# Fitting a minibinder to L-rhamnose mutarotase

The binder covers a patch of L-rhamnose mutarotase from Actinomycetes where a helical surface, dotted with alanines and charged residues, meets a glycine-rich loop bearing a tryptophan. It is a 77-residue minibinder that faces this patch mainly with three β-strands.

Target sequence: MVQRYGMLIRLRPERREEYLRLHAAVWPAVERTLREANIRNFSIFLHDDLLFGYYEYVGEDHDADQARIAADPETQRWWKLTDPCQESLSPREGGAWWTPMEEVWHLAPESLVDEEAP

Starting binder sequence: QILSKVIIIEAKNEEEAEEKILKALEEVEKESGGKEIAIHIVIKDENGKVLAARKFKGPTLEELLENAKKVVKKIFQ

Computed backbone of the complex, before any changes:
Amino acid sequence: MVQRYGMLIRLRPERREEYLRLHAAVWPAVERTLREANIRNFSIFLHDDLLFGYYEYVGEDHDADQARIAADPETQRWWKLTDPCQESLSPREGGAWWTPMEEVWHLAPESLVDEEAP
Amino acid sequence: QILSKVIIIEAKNEEEAEEKILKALEEVEKESGGKEIAIHIVIKDENGKVLAARKFKGPTLEELLENAKKVVKKIFQ
């Protein structure tokens, strides 16, 4: 079963060029770690100073896979570059870094047409 | 400039988890010097099983600890 995650954070205007440059060539080790953590279809969209992240999770234990990402040294080095470009939207200290979003609607993948077996 | 940190702790119960988280957060506070912190906290049991993984906004350690304690209480109840 696929779980969908939407999240928001602010992009610091003075770091916009740096953030975009980083994401034009995300490090292969970071991408590999995300894929190994069962993350699929991960996109980050930007409008004004808001970053909207969306990904699909196809694993069995999201917390365990998040910990796997957090334990990766290359991902930690990556975050030392990207975190300073971001500003949490949480209203108080101690809140979430990326603000989680509630899914209010989802159009399920089509199921009316099951193509002949390949 | 923002400090980016990851804390991974192993604990057998709620009291041990809270103690280890507090110690780790005190160390991060010293390093931060009052700067903003993006901190990822991972909690494992004695067998290395991940019980929770959350990323938080700092540097106010009192609220960060309070929120981490809520997570710890839920996973060790």

All structures and effects on binding here are computed, not measured, with each outcome reflecting how a predicted interface is rated. Each round edits the working design, meaning the best binder so far.

## The strands and their surroundings

Problem 1. What is the likely effect of I37F/A53H?

Solution. Likely a large loss in binding. The binder's Ala53, on strand 3, rests against target Gln66 and Ala67, while its Ile37, on strand 2, only grazes target Trp97. The variant cannot be placed reliably on the target. Histidine may be too bulky for the alanine's space, though either edit could be responsible.

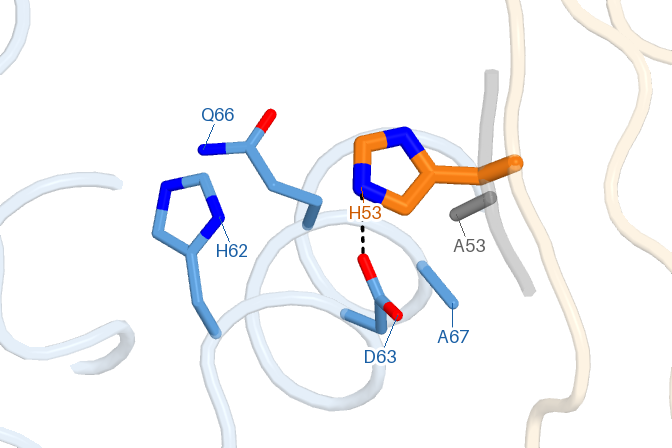
A53H near target Asp63, Gln66 and Ala67, with the old side chain in gray, the new one in orange and target residues in blue. Only one of the repeated predictions is pictured each time, with dashes for its possible hydrogen bonds; the description keeps to bonds found in a majority of the models.

Problem 2. Does I39L/K55A make the binder–target association less stable?

Solution. No, it is predicted to become far more stable. On strand 3, binder position 55 gives up a salt bridge to target Asp83 and its packing against target Trp97, but keeps their backbone hydrogen bond. The binder's His40 now hydrogen-bonds to Asp83, so removing the long lysine may let a better-placed partner reach that carboxylate. Position 39, on strand 2, has no lasting target contact before or after, but could contribute through the fold. Both edits enter the working design.

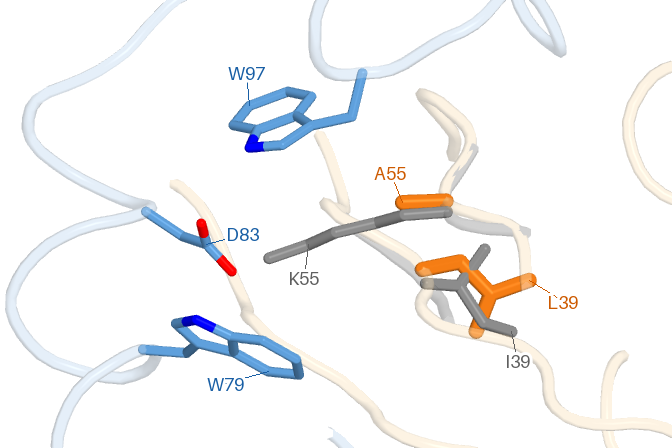
I39L/K55A, with target Trp79, Asp83 and Trp97.

Problem 3. Does R54K/A55D damage binding to the target?

Solution. It does; predicted binding suffers badly, and no dependable complex emerges. The binder's Arg54 ordinarily pairs with target Asp63, and its Ala55 bonds to the backbone of target Trp97. Aspartate at 55 plausibly brings a repelling charge near target Asp83, although the edit at 54 may also matter.

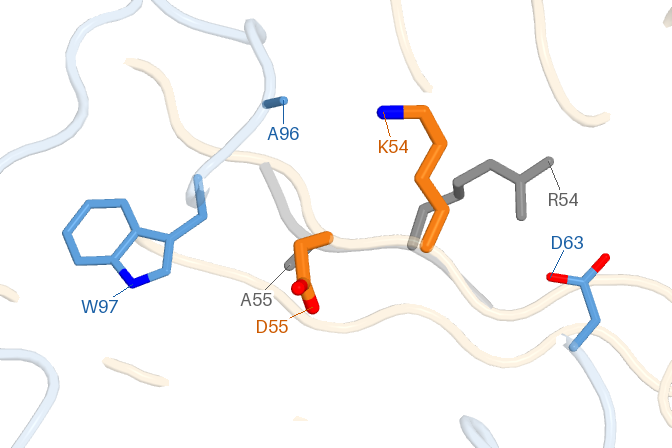
R54K/A55D laid onto the working design's pose, with target Asp63, Ala96 and Trp97.

Problem 4. Does V6Q/F56G leave binding intact?

Solution. No, it is expected to impair binding severely. The binder's Val6, on strand 1, nestles against target Gln76 and Trp79, and its Phe56, on strand 3, touches target Gly94. The variant's placement is uncertain. Glutamine may be too long and polar for the valine's site, and glycine may loosen the sheet.

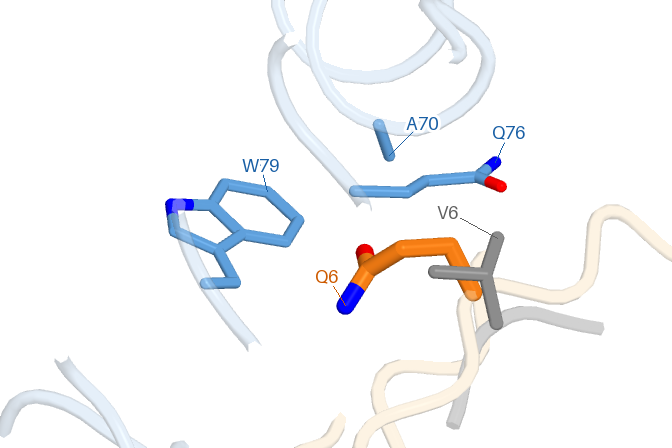
V6Q beside target Ala70, Gln76 and Trp79.

Problem 5. Does I7V/P59S make the binder hold the target better?

Solution. Yes, predicted binding goes up. Binder position 7, on strand 1, makes no consistent target contact with either side chain, and loop position 59 loses only a faint touch on target Glu93. The binder's Lys57 also stops packing against that glutamate. These contacts do not explain the gain. Both edits are carried forward.

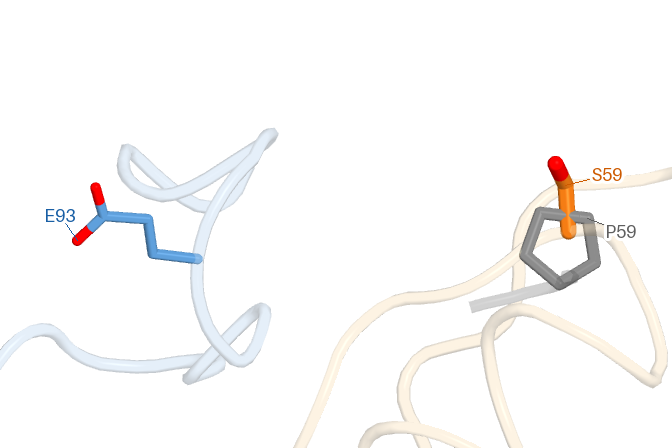
P59S near target Glu93.

## The sheet face opposite the target's helices

Problem 6. What is the likely effect of S4R/V6W?

Solution. Likely a steep drop in binding. On strand 1, the binder's Ser4 hydrogen-bonds to target Asp83 and fits against Trp79 and Lys80, while the binder's Val6 also meets Trp79. With both enlarged, no convincing bound arrangement appears, which suggests that this face has little room to spare.

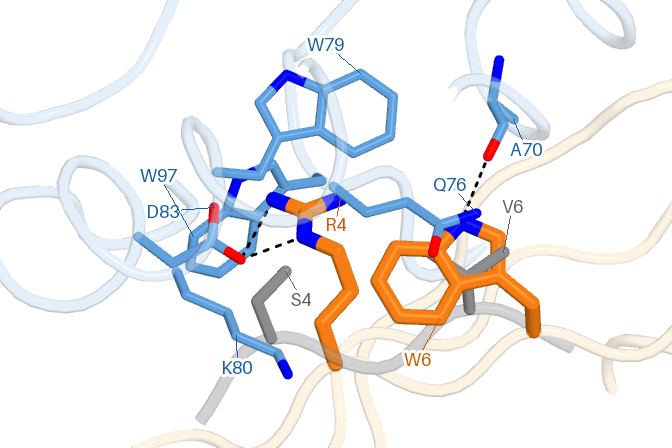
S4R/V6W, with target Gln76, Trp79, Lys80 and Asp83.

Problem 7. Does H40N make the association less stable?

Solution. Yes, the modelled association becomes much less stable. On binder strand 2, asparagine still touches target Trp79 but lacks histidine's hydrogen bond to target Asp83. This lone edit shows that position 40 matters, probably because the shorter amide cannot reach the carboxylate.

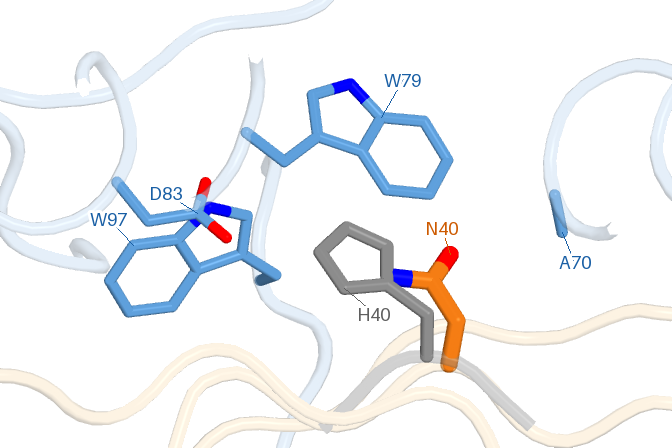
H40N, with target Ala70, Trp79, Asp83 and Trp97.

Problem 8. Does V42F/R54V harm binding?

Solution. It does; computed binding falls sharply. On binder strand 2, Phe42 extends valine's contact with target Ala67 to Gln66 and Ala70, but the binder's Ala53 loses its hold on Gln66 and Ala67. Valine at 54 also forfeits the salt bridge to target Asp63. The ring may wedge strand 3 away, though its effect cannot be separated from the lost charge pair.

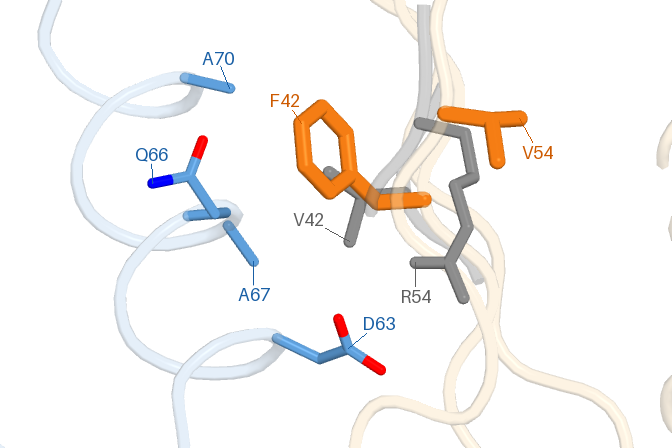
V42F/R54V, with target Asp63, Gln66, Ala67 and Ala70.

Problem 9. Does H40Q leave binding intact?

Solution. No, it greatly impairs predicted binding. Glutamine keeps contact with target Trp79 but misses the hydrogen bond to target Asp83, and the binder's Ser4 slips off Trp79. Since the longer amide also fails, the shape and bonding geometry of histidine's ring probably matter beyond simple reach.

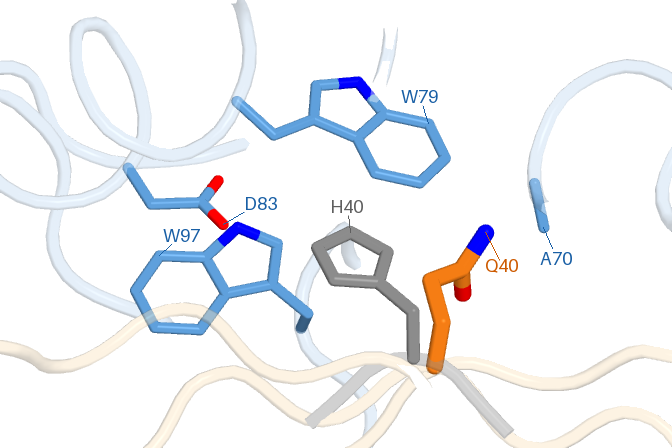
H40Q, with target Ala70, Trp79, Asp83 and Trp97.

Problem 10. Does S4R/K70Y make the binder bind better?

Solution. No, it is predicted to bind far worse. Binder Arg4 replaces serine's hydrogen bond to target Asp83 with a salt bridge, yet the binder's Ile2, Val6 and Ile8 lose contact with target Trp97, Trp79 and Ala71, respectively. The long arginine may lift strand 1. On helix 2, position 70 loses a marginal contact with target Gly94 and could share the blame.

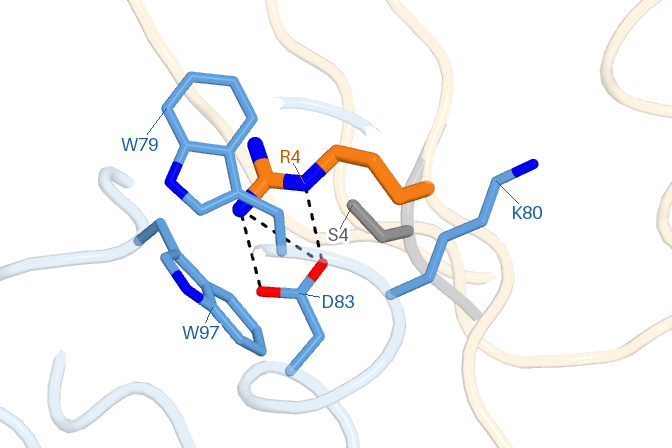
S4R, with target Trp79, Lys80, Asp83 and Trp97.

## The edges of the interface

Problem 11. What is the likely effect of N67H?

Solution. Likely no real change in binding. On binder helix 2, Asn67 lies against target Gly94. Histidine keeps that contact, hydrogen-bonds to the glycine's backbone and reaches target Gly95. Bonds to an exposed loop may do little more than replace bonds to water. The working design keeps asparagine.

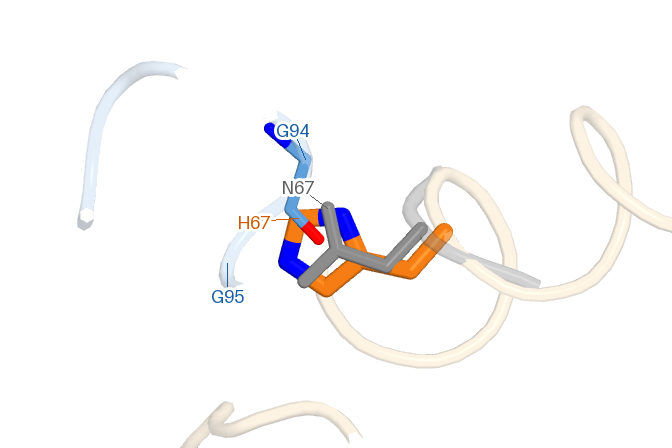
N67H beside target Gly94 and Gly95.

Problem 12. Does V50F make the association less stable?

Solution. No, the computed association becomes more stable. In a binder loop, Val50 touches target Asp63, Ala64 and Ala67. Phenylalanine leaves Asp63, keeps both alanines and extends to target Arg68 and Ala71. Its broad ring plausibly suits the shallow surface formed by the alanines and the arginine's side chain. Nearby, binder Val42 gains contact with target Ala70, and binder Ala52 with Asp63. The edit joins the working design.

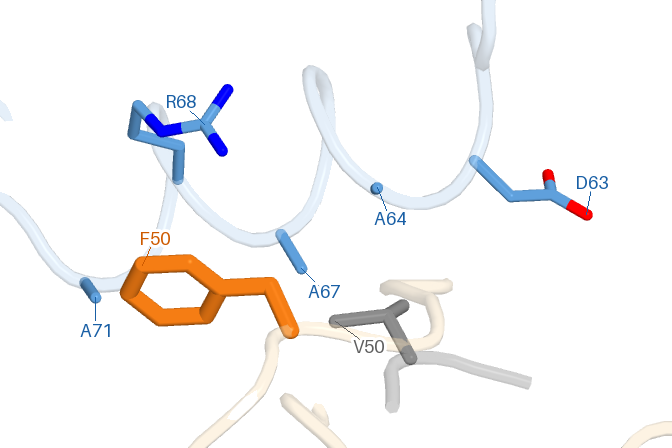
V50F, with target Asp63, Ala64, Ala67, Arg68 and Ala71.

Problem 13. Does F50K damage binding?

Solution. It does; binding is expected to suffer heavily. The variant has no trustworthy docked position, so its contacts are unknown. It removes the ring that covers the target's alanines and puts a positive charge where target Arg68 could repel it.

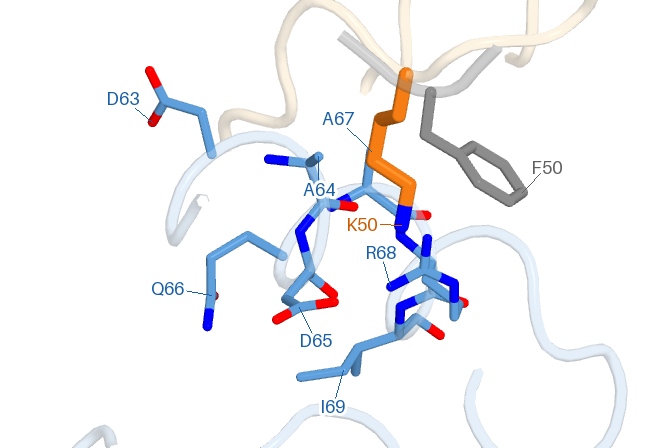
F50K laid onto the working design's pose, with target Ala64, Ala67 and Arg68.

Problem 14. Does H40F/F50V leave binding intact?

Solution. No, predicted binding is much weaker, and the complex is poorly defined. Phenylalanine at binder position 40 cannot supply the hydrogen bond to target Asp83, while valine at 50 reverses the favorable edit of round 12. Both probably contribute.

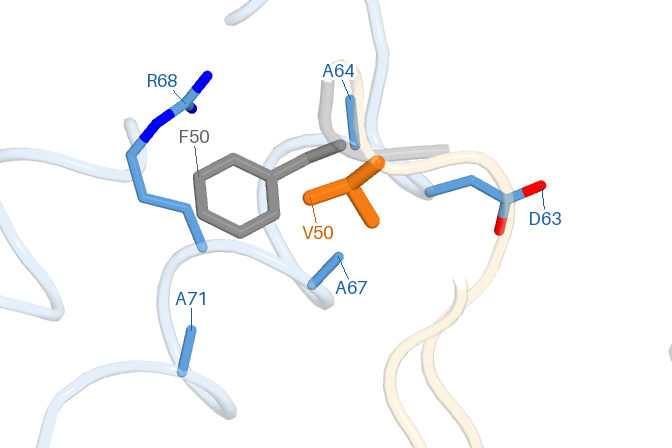
F50V laid onto the working design's pose, with target Ala64, Ala67, Arg68 and Ala71.

Problem 15. Does L51H improve the binder's hold on the target?

Solution. No, modelled binding stays about the same. On binder strand 3, leucine and histidine alike only skim target Asp63, Ala64 and Ala67, so side-chain chemistry probably counts for little here. Leucine stays in the working design.

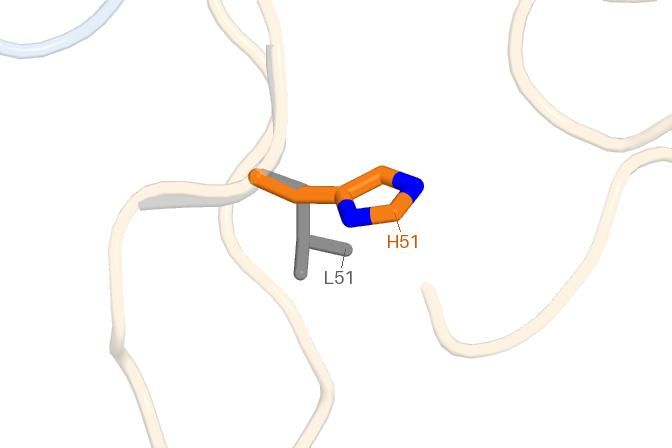
L51H, with no target residue near enough to be drawn.

Problem 16. What is the likely effect of F50D?

Solution. Likely little change in binding. Aspartate loses target Ala71 but still lies against Ala64, Ala67 and Arg68, so an aromatic ring is not essential. Attraction to the arginine may offset the smaller surface, which would fit lysine's poor showing, although no salt bridge is seen. The working design retains Phe50.

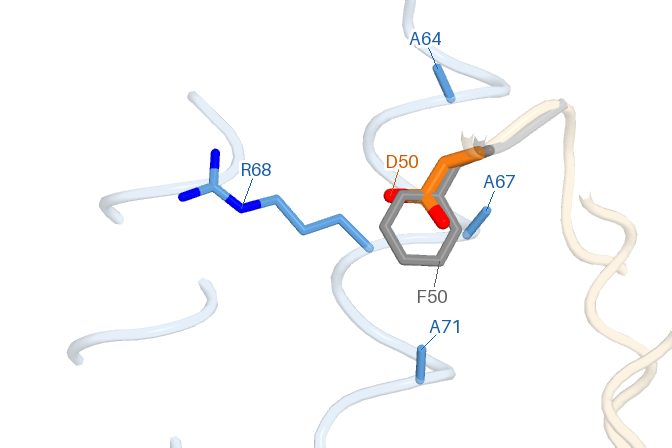
F50D, with target Ala64, Ala67, Arg68 and Ala71.

## Around the target's Trp97

Problem 17. Does A38S/A55P make the association less stable?

Solution. Yes, it is predicted to be far less stable. On binder strand 2, Ser38 keeps alanine's contacts with target Asp83 and Trp97 and adds a hydrogen bond to Asp83, while the binder's His40 loses its own. Binder Pro55 retains the packing and backbone bond with Trp97. Serine may compete with histidine, or proline may strain strand 3.

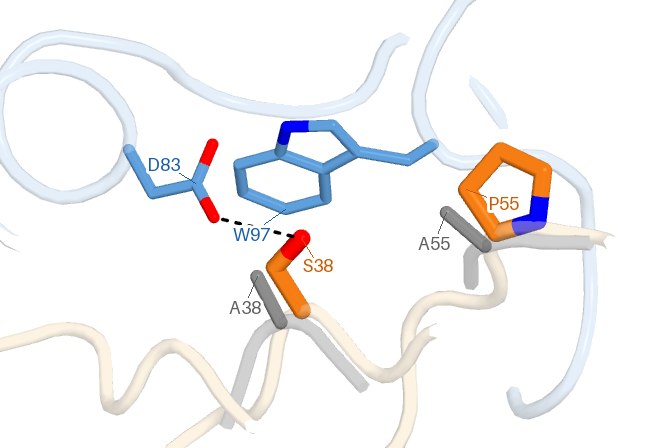
A38S/A55P beside target Asp83 and Trp97.

Problem 18. Does R54K/K57N damage binding?

Solution. It does not; computed binding holds steady. On binder strand 3, the salt bridge from position 54 to target Asp63 fades to a glancing contact. Binder Asn57 leaves target Ser88, stays against Trp97 and hydrogen-bonds to the backbone of target Pro91. Either both edits are mild or they cancel, and neither is kept. The result points toward A55D as the likelier culprit in round 3.

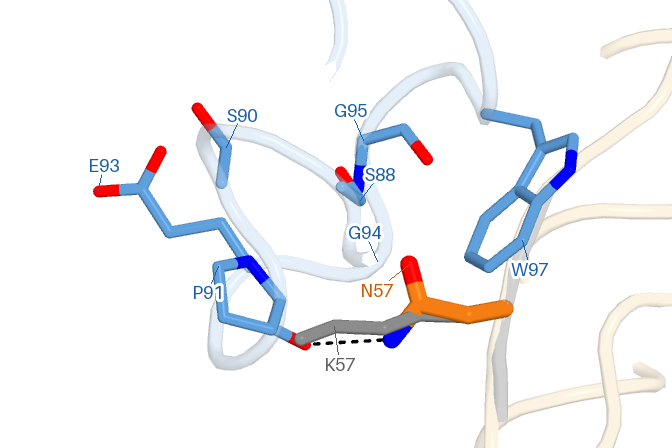
K57N, with target Ser88, Pro91 and Trp97.

Problem 19. Does A38M/H40V leave binding intact?

Solution. No, a large loss of binding is predicted, with no reliable fit to the target. Methionine probably crowds the space that binder Ala38 fills against target Asp83 and Trp97, and valine at 40 cannot reproduce histidine's hydrogen bond to Asp83. Either change might suffice.

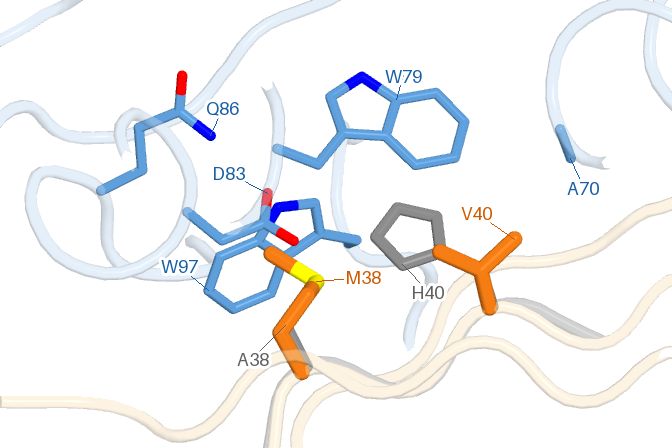
A38M/H40V laid onto the working design's pose, with target Trp79, Asp83 and Trp97.

## The whole interface

The best design comes from round 12 and carries I7V/I39L/V50F/K55A/P59S. Its interface is modelled with confidence, and its predicted binding is far better than that of the starting design.

Final binder sequence: QILSKVVIIEAKNEEEAEEKILKALEEVEKESGGKEIALHIVIKDENGKFLAARAFKGSTLEELLENAKKVVKKIFQ

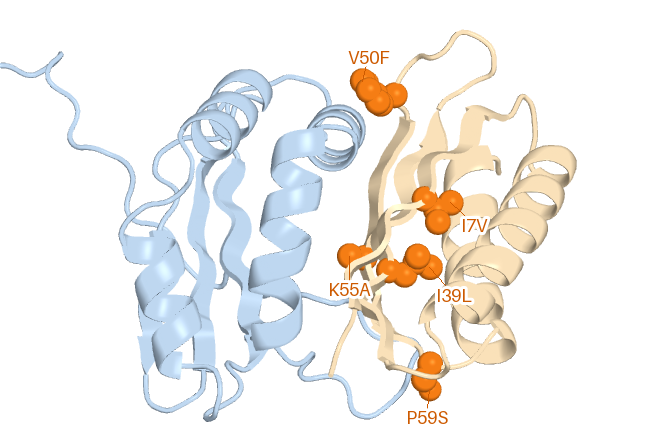
The final complex, with the target in pale blue, the binder in pale orange and side chains that differ from the start as orange spheres.

The predictions favor a close-fitting sheet over the target's Trp79, Asp83 and Trp97. The clearest preference is for histidine at binder position 40, touching Trp79 and hydrogen-bonding to Asp83, a role neither asparagine nor glutamine fills. Around it, the favored binder residues are compact: Ser4 as another partner for Asp83, Val6 and Ala38 for snug packing, and Ala55 for backbone pairing with Trp97. Evidence for these four comes from paired edits and is less certain.

At the edge, binder position 50 does well with phenylalanine and about equally well with aspartate, both of which reach target Arg68. Small nonpolar residues at binder positions 42 and 53 appear to suit the neighboring helix. The binder's Arg54 pairs with target Asp63, though that salt bridge may be dispensable, and positions 51 and 67 accept histidine without benefit.

The predictions argue against bulky side chains on the central sheet face, lysine at 50, and probably aspartate at 55 or glycine and proline within strand 3. An added hydrogen bond or salt bridge is no guarantee of improvement, especially when it comes at the expense of existing packing or the bond between binder His40 and target Asp83.